Editing a nanobody against the acid stress protein IbaG

The target was the acid stress protein IbaG from Chlamydiota: MSIILEIKKTLKCALPDSEIYILDPRNDQTHLEAIVISPLFINLSLVKQHRIVMQPLNEHFKEGLHALALKTYTPDEWKKRQKDGD

The starting nanobody, numbered sequentially along its chain, was: QVQLQESGGGTVQPGGSLKLSCSAAPESGSSIFRMGWFRQAPGQEREFVAGIDWDDGSAYYADSVKGRFTISRDNAMNAVYLQMNSVKAEDTAVYYCAALFLRYDDGEYVWKWYWGQGTQVTVSS

Folding the sequences together gives this model.
């Protein structure tokens, strides 16, 4: 299973009501970008949102992941971003 | 720029012990989230050995080393240690220190995994 699919699976298990987008802009499977949208992020600081995402990903040390640029949104923030940035 | 410095590798007899060390020199604005050890034997894929979460000290081990290896940390020194006991021929590998850092770069939060250069452990008579 690819590292992208493994990360999606891990996050979906930990955050079942989330939307998860994982991009590999370098096509190297080691420098990834992720967008995670979850209602669990409502009223949480950005740092707390990031910790929620990163805790289940600890085991991906073994998968050779080098960098993850992470963006987190509530569903409402994501909806607004889609309209404004179309 | 984050630097990981490993030490403690060498040759050890089967059933013997060895202790690996790794220290991190973090850049300003970076914080350690987790450190650990991976290993790679010739012709094999790199595999997880042990890891430790920096906030609460929770330790995790691969099944192949449980009960024989112990990971520990020193927060003041930004260091992680791997105590290898009851070593086996199968433990022969290059051992890599790994660290997960959080960095704020140009308005973005980036989680980065860094690797050391590796230290050779050889288990032989």
């Amino acid at each position: 299973m690819s590292i992208i699919l493994e990360i999606k699976k891990t996050l979906k298990c930990a955050l079942p009501d989330s939307e998860i987008y994982i991009l590999d802009p370098r096509n190297d499977q080691t420098h990834l970008e992720a967008i995670v949208i979850s209602p669990l992020f409502i009223n949480l600081s950005l740092v707390k949102q990031h910790r929620i995402v990163m805790q289940p990903l600890n085991e991906h040390f073994k998968e050779g992941l080098h960098a993850l640029a992470l963006k987190t949104y509530t569903p409402d923030e994501w909806k607004k971003r889609q309209k404004d940035g179309d | 720029q984050v630097q990981l410095q490993e030490s403690g590798g060498g040759t050890v007899q089967p059933g013997g012990s060895l202790k690996l060390s790794c220290s991190a020199a973090p850049e300003s604005g970076s914080s350690i989230f987790r450190m650990g050890w991976f290993r790679q034997a010739p012709g094999q894929e790199r595999e997880f050995v042990a890891g430790i979460d920096w906030d609460d000290g929770s330790a995790y081990y691969a099944d192949s080393v449980k009960g024989r290896f112990t990971i520990s940390r020193d927060n003041a020194m930004n260091a992680v240690y791997l105590q290898m006991n009851s070593v086996k021929a199968e433990d022969t590998a290059v051992y890599y220190c790994a660290a997960l850092f959080l960095r704020y770069d140009d308005g973005e939060y980036v989680w980065k995994w860094y690797w050391g250069q590796g230290t050779q452990v050889t288990v032989s008579s």

All structures and effects described here are model predictions, untested by experiment.

Step 1. Compared with the starting design, the binder carrying L100K/Y109H showed a predicted loss of affinity. In its CDR3 loop, L100 had rested against the target's F61, while Y109 had covered L46 and H50 and made a backbone hydrogen bond with L70. The variant could not be placed reliably. More polar side chains may have suited these largely hydrophobic contacts poorly, though neither edit could be blamed alone.

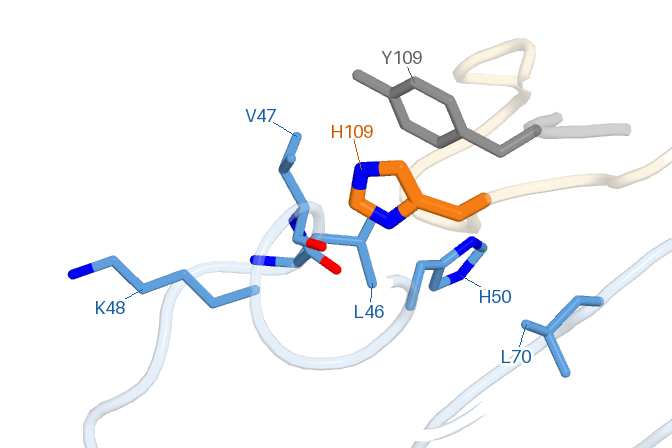
Y109H is laid onto the earlier pose near target L46, H50 and L70, with the old side chain in gray, the new one in orange and target residues in blue. In every panel, a dashed line is a polar contact in that particular model; the description keeps to bonds found in a majority of the models.

Step 2. For the E108T variant, modelled binding was on par with the current lead, still the starting design. In CDR3, E108 had formed a salt bridge with the target's K71, whereas threonine only grazed A69, L70 and K71. The charge pair apparently added little, and the edit was not kept.

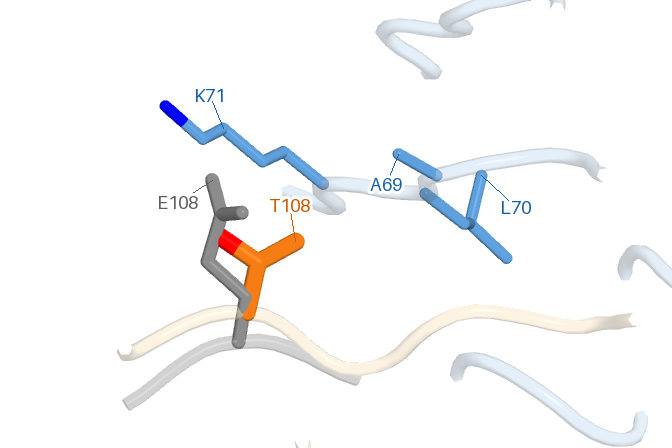
E108T is shown beside target A69, L70 and K71.

Step 3. Introducing W111V was predicted to weaken binding. This CDR3 tryptophan had lain against the target's H50, M54 and L70, hydrogen bonding to H50 and, backbone to backbone, to L68. Valine is much smaller and has no side-chain hydrogen bonding group, which may explain why no dependable pose emerged.

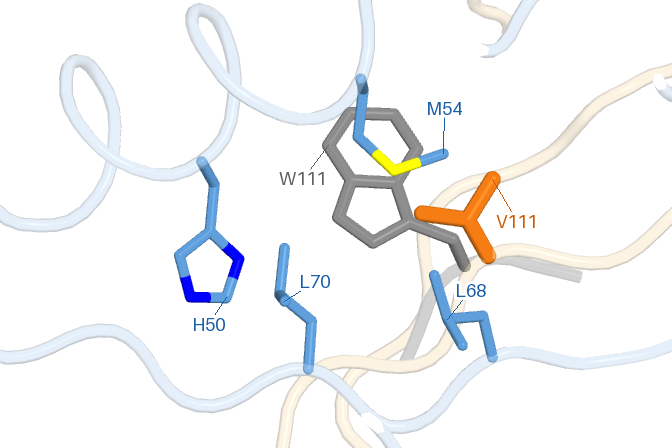
W111V is overlaid on the earlier pose among target H50, M54, L68 and L70.

Step 4. The R34K/W111Y variant, set against the current lead, was a far stronger predicted binder, and both edits were carried forward. In CDR1, K34 kept arginine's contact with the target's N58 but let go of F61. Y111 reproduced tryptophan's contacts with a smaller ring, while the binder's E108 came near the like-charged target E33. These contacts did not explain so large a gain, and neither edit was tried alone.

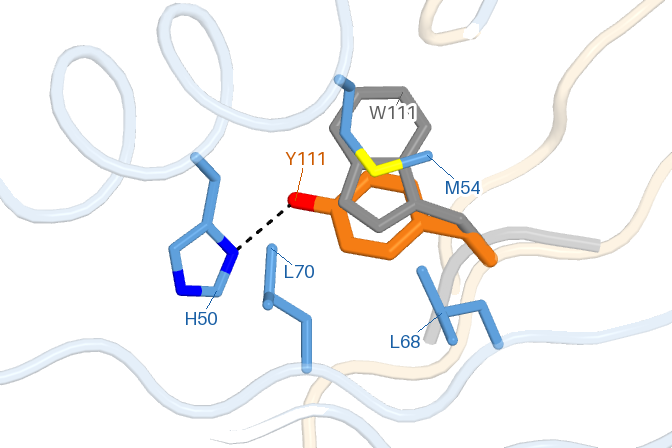
W111Y is shown with target H50, M54, L68 and L70.

Step 5. Relative to the new lead, Y111Q brought a large loss of computed affinity. No convincing pose remained. Glutamine can form hydrogen bonds, but its flexible chain was probably a poor substitute for a ring seated against the target's H50, M54 and L70.

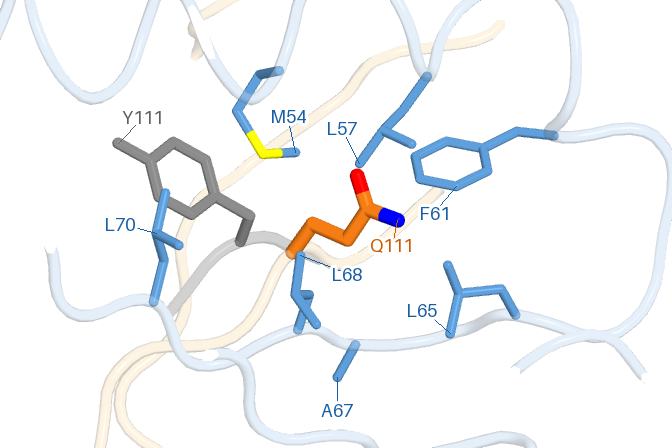
Y111Q is laid onto the earlier pose near target M54, L68 and L70.

Step 6. With Y111S, predicted binding was level with the current lead. Serine gave up the ring's packing but kept the hydrogen bond to the target's H50, and the pose shifted. Its backbone paired with target L70, taking over from the binder's Y109, while binder F33, K34 and F38 picked up V47, F61 and H66, respectively. That rearrangement may have compensated for the missing ring. The lead kept Y111.

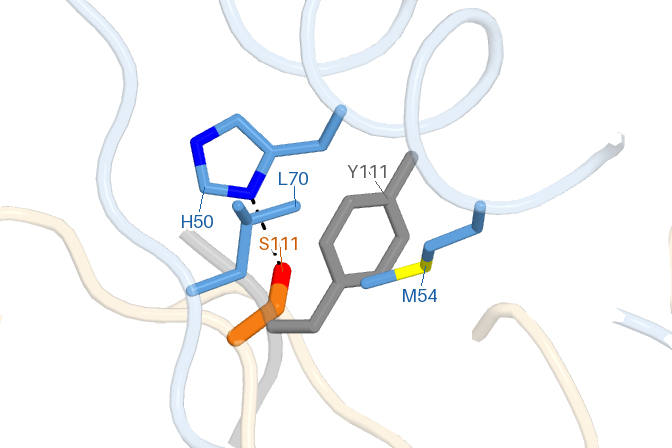
Y111S is shown near target H50, M54 and L70, with the old binder laid onto the new pose.

Step 7. Putting in Y111R was expected to weaken binding sharply. The variant had no trustworthy placement. A long, positively charged side chain plausibly fitted badly where tyrosine had met the target's H50 and the hydrophobic M54 and L70.

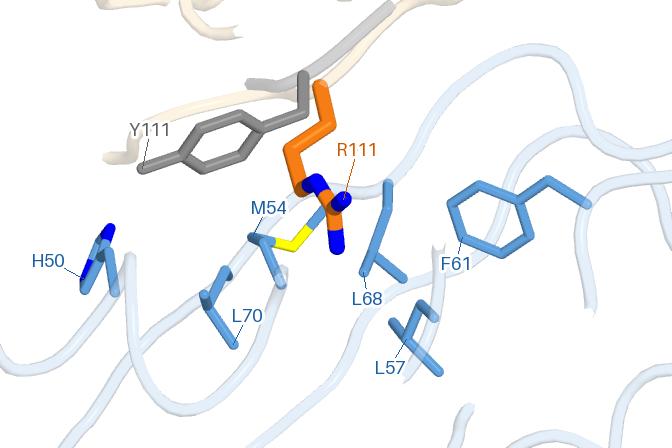
Y111R is overlaid on the earlier pose near target H50, M54, L68 and L70.

Step 8. The Y60Q variant was modelled as roughly equivalent to the current lead and was not adopted. At this CDR2 position, both side chains leaned on the target's Q55, suggesting that this polar neighbor did not require an aromatic partner.

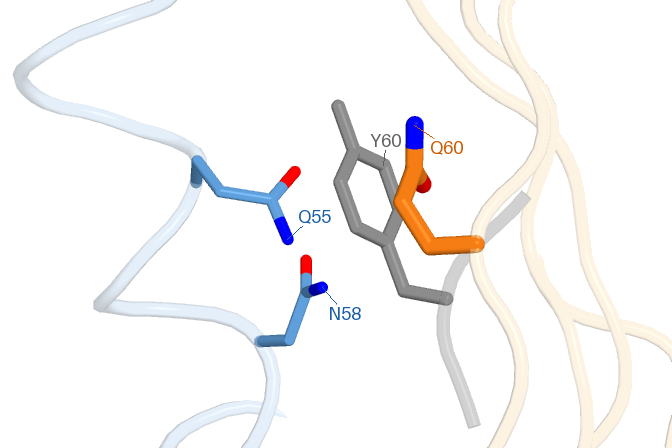
Y60Q is shown beside target Q55 and N58.

Step 9. Against the current lead, the binder carrying W113D lost predicted affinity. In CDR3, W113 had spread across the target's M54, F61, L65, A67 and L68. Aspartate kept the backbone hydrogen bond to H66 but touched only F61 and H66. A short, charged group probably covered this hydrophobic patch poorly, even though the binder's L100 gained contact with F61.

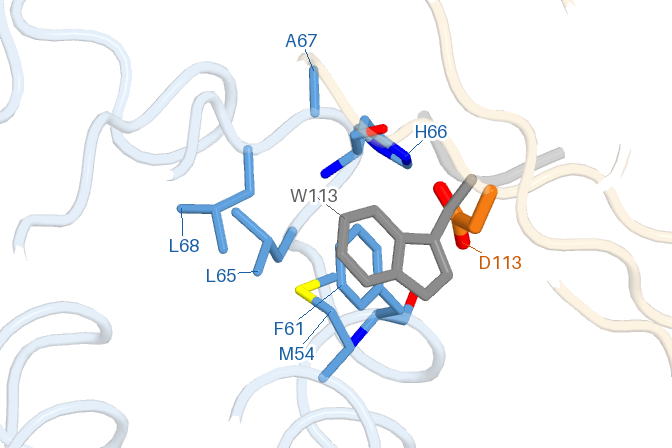
W113D is shown among target M54, F61, L65, H66, A67 and L68.

Step 10. For W113M, computed binding was weaker than that of the current lead. Methionine hydrogen bonded to the target's H66 through the backbone, and binder L100 again met F61. Of tryptophan's packing partners, however, methionine retained only F61. Hydrophobicity alone seemed insufficient without a broad ring.

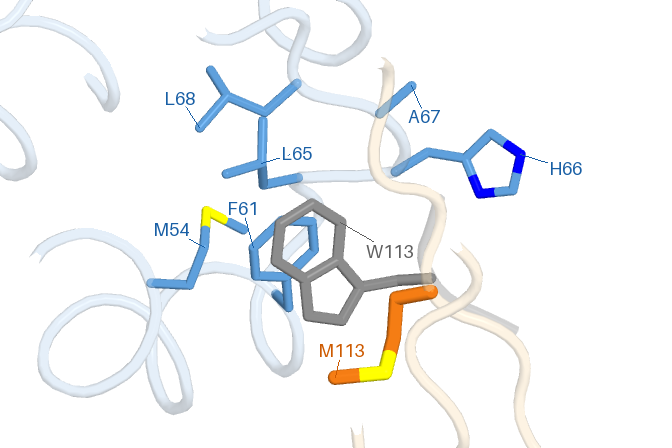
W113M is shown with target M54, F61, L65, H66, A67 and L68.

Step 11. Introducing K34M improved predicted binding, and the variant became the current lead. Lysine had touched the target's N58, whereas methionine lay along R51 and Q55 on the helical face. An uncharged, flexible chain may have settled more easily beside the positive R51.

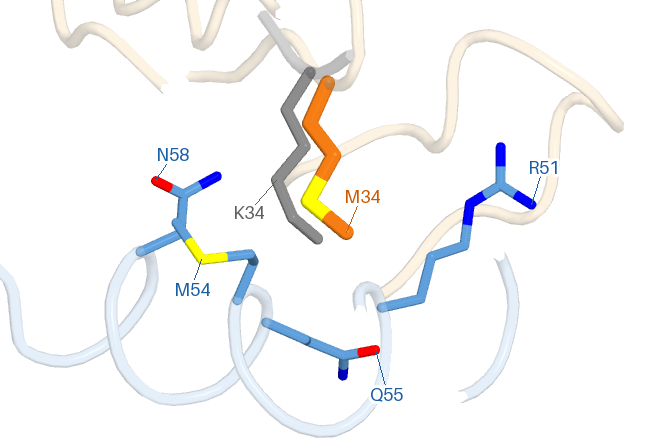
K34M is shown near target R51, M54, Q55 and N58.

Step 12. The W113Y variant matched the current lead in modelled affinity. Tyrosine preserved packing against the target's M54, F61 and L65, the backbone bond to H66, and a hydrogen bond to N58 that tryptophan had by then acquired. It traded A67 and L68 for packing against H66. Another large aromatic thus appeared adequate, though W113 stayed.

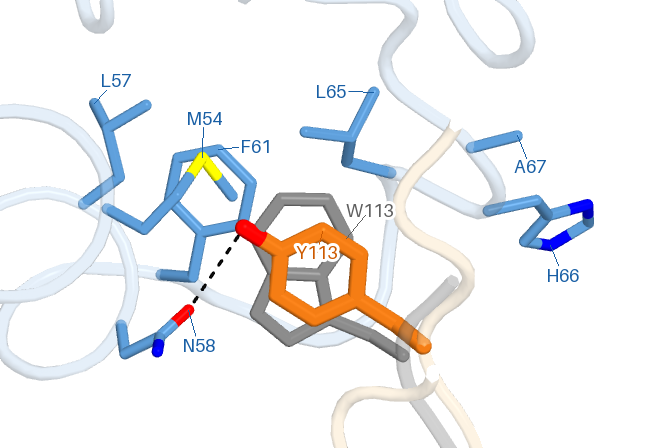
W113Y is shown among target M54, N58, F61, L65 and H66.

Step 13. Compared with the current lead, the binder carrying V110K gained predicted affinity, and the edit was kept. Both side chains at this CDR3 position touched the target's A69. The differences lay elsewhere: binder F38 met target F61, binder D56 formed a salt bridge with R51, and binder Y60 hydrogen bonded to N58. The benefit may therefore have been indirect, through better seating of the nanobody.

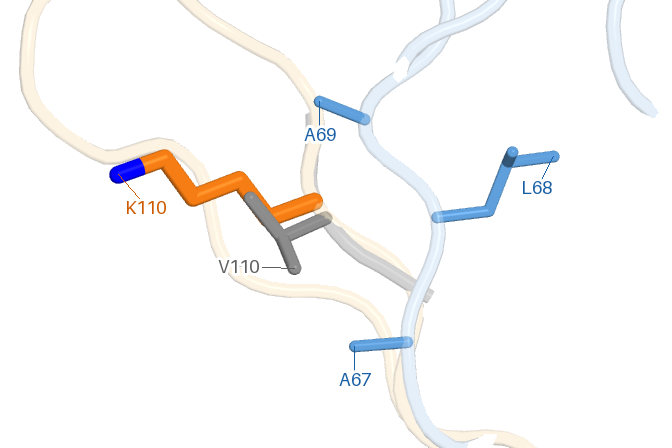
V110K is shown beside target A67, L68 and A69.

Step 14. With F33L, modelled binding was far weaker than that of the current lead. In CDR1, F33 had pressed against the target's H50, R51 and M54, and the leucine variant found no reliable pose. Leucine is also hydrophobic, so the size and flat face of the ring probably mattered.

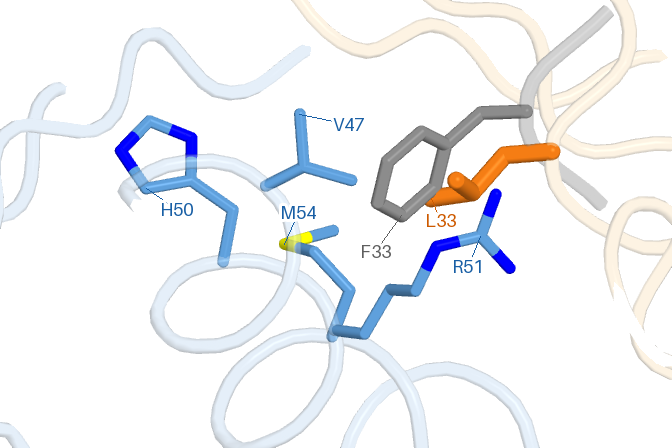
F33L is shown near target V47, H50, R51 and M54.

Step 15. Making the F33Y edit was predicted to weaken binding greatly. Tyrosine held on to only the target's M54, and binder M34, F48 and D53 lost their packing against Q55, E59 and R51, respectively. New contacts from binder L100 to F61 and E108 to K71, including a salt bridge, did not compensate. The site may have had no room for an added hydroxyl.

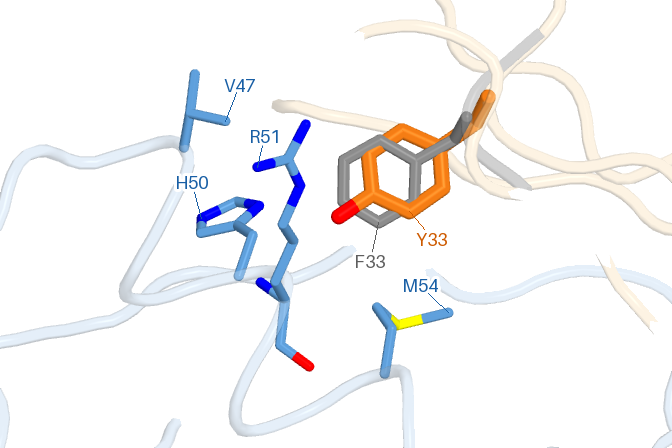
F33Y is shown with target V47, H50, R51 and M54.

Step 16. The F101I variant, set against the current lead, was a much weaker computed binder. Neither side chain at this CDR3 position made lasting contact with IbaG. Yet binder Y60 and W113 lost their hydrogen bonds to the target's N58, Y60 left E59 and bonded to Q55, and binder E108 met K71. F101 may have supported the loop shape that positioned other residues.

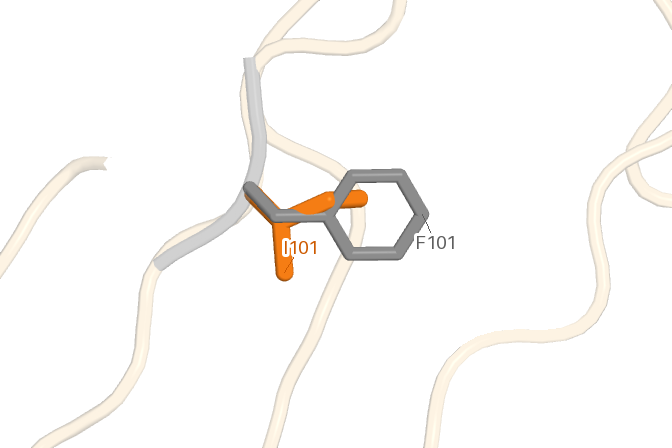
F101I is shown with no target residue close enough to draw.

Step 17. Relative to the current lead, M34I left predicted affinity about unchanged. Isoleucine touched the target's N58 instead of R51, M54 and Q55. Binder F33 gained a backbone hydrogen bond to R51, while binder D56, Y60 and W113 lost links to R51, N58 and L68, respectively. The contacts did not make clear why these changes balanced, and M34 stayed.

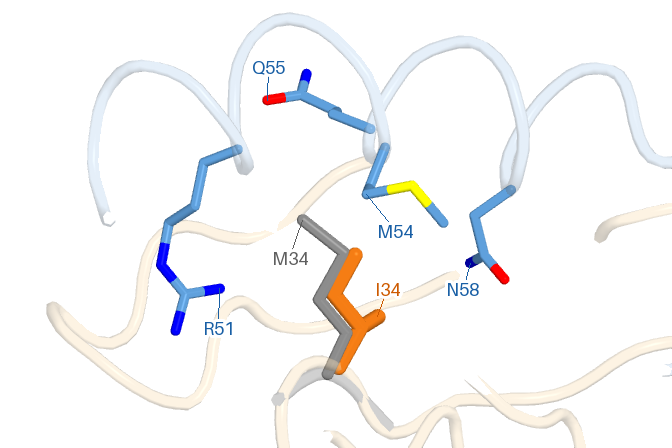
M34I is shown near target R51, M54, Q55 and N58.

Step 18. For F33D, expected binding fell far below that of the current lead. Aspartate might in principle have paired with the target's R51, but no credible pose emerged. Losing the ring that covered H50, R51 and M54 was the likely cause.

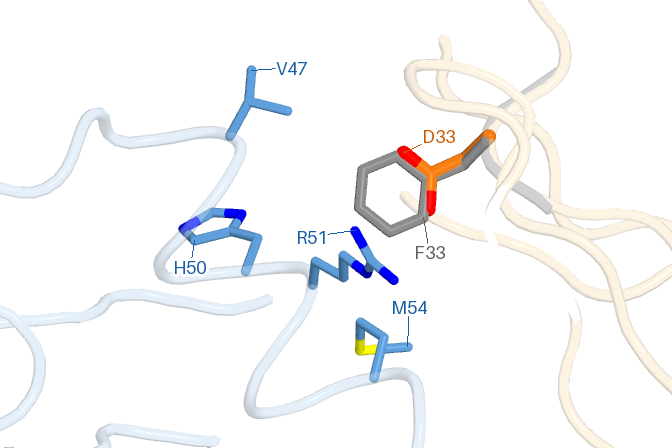
F33D is laid onto the earlier pose near target V47, H50, R51 and M54.

Step 19. Introducing Y109L/Y111R weakened predicted binding severely. The edits removed CDR3 rings that had together covered the target's L46, H50, M54 and L70, and the variant could not be positioned with confidence. Y111R had been damaging alone in an earlier lead and may have sufficed here, leaving the effect of Y109L unknown.

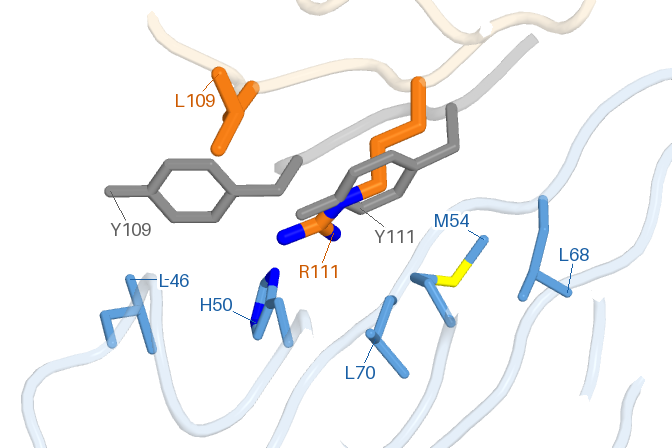
Y109L/Y111R is overlaid on the earlier pose near target L46, H50, M54, L68 and L70.

The best design came from step 13 and carried R34M/V110K/W111Y relative to the start. It had a confidently modelled interface and far stronger predicted binding than the starting nanobody.

Its sequence was: QVQLQESGGGTVQPGGSLKLSCSAAPESGSSIFMMGWFRQAPGQEREFVAGIDWDDGSAYYADSVKGRFTISRDNAMNAVYLQMNSVKAEDTAVYYCAALFLRYDDGEYKYKWYWGQGTQVTVSS

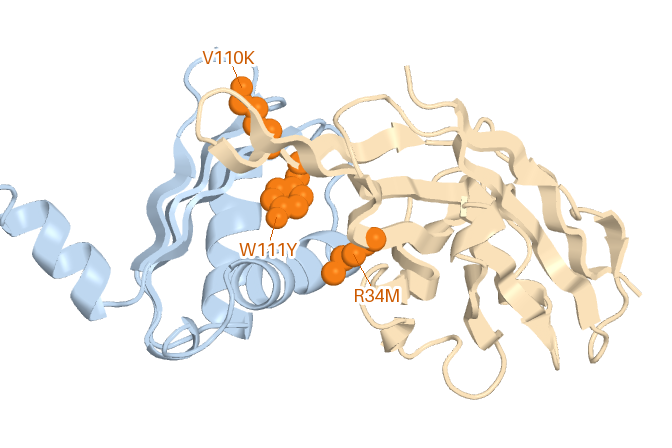
The final complex is shown with the target in pale blue, the binder in pale orange and side chains that differ from the start as orange spheres.

Overall, the predictions favored a binder whose CDR3 backbone paired with the target's H66, L68 and L70, while aromatic side chains covered the surface around H50, M54 and F61. On the binder, position 113 called for a broad ring, either tryptophan or tyrosine. Tyrosine suited 111, where it hydrogen bonded to target H50, and serine matched it with a shifted pose. Position 33 strongly preferred phenylalanine to every replacement tried.

Around that core, the predictions favored methionine or isoleucine over lysine at binder position 34, lysine over valine at 110, and keeping F101 despite its lack of steady contact. Binder Y109 covered target L46 and H50, and binder D53 and D56 paired with target R51, though none was edited alone. Binder positions 60 and 108 each tolerated the substitution tried. The changes to avoid were valine, glutamine or arginine at 111, aspartate or methionine at 113, isoleucine at 101, and leucine, tyrosine or aspartate at 33.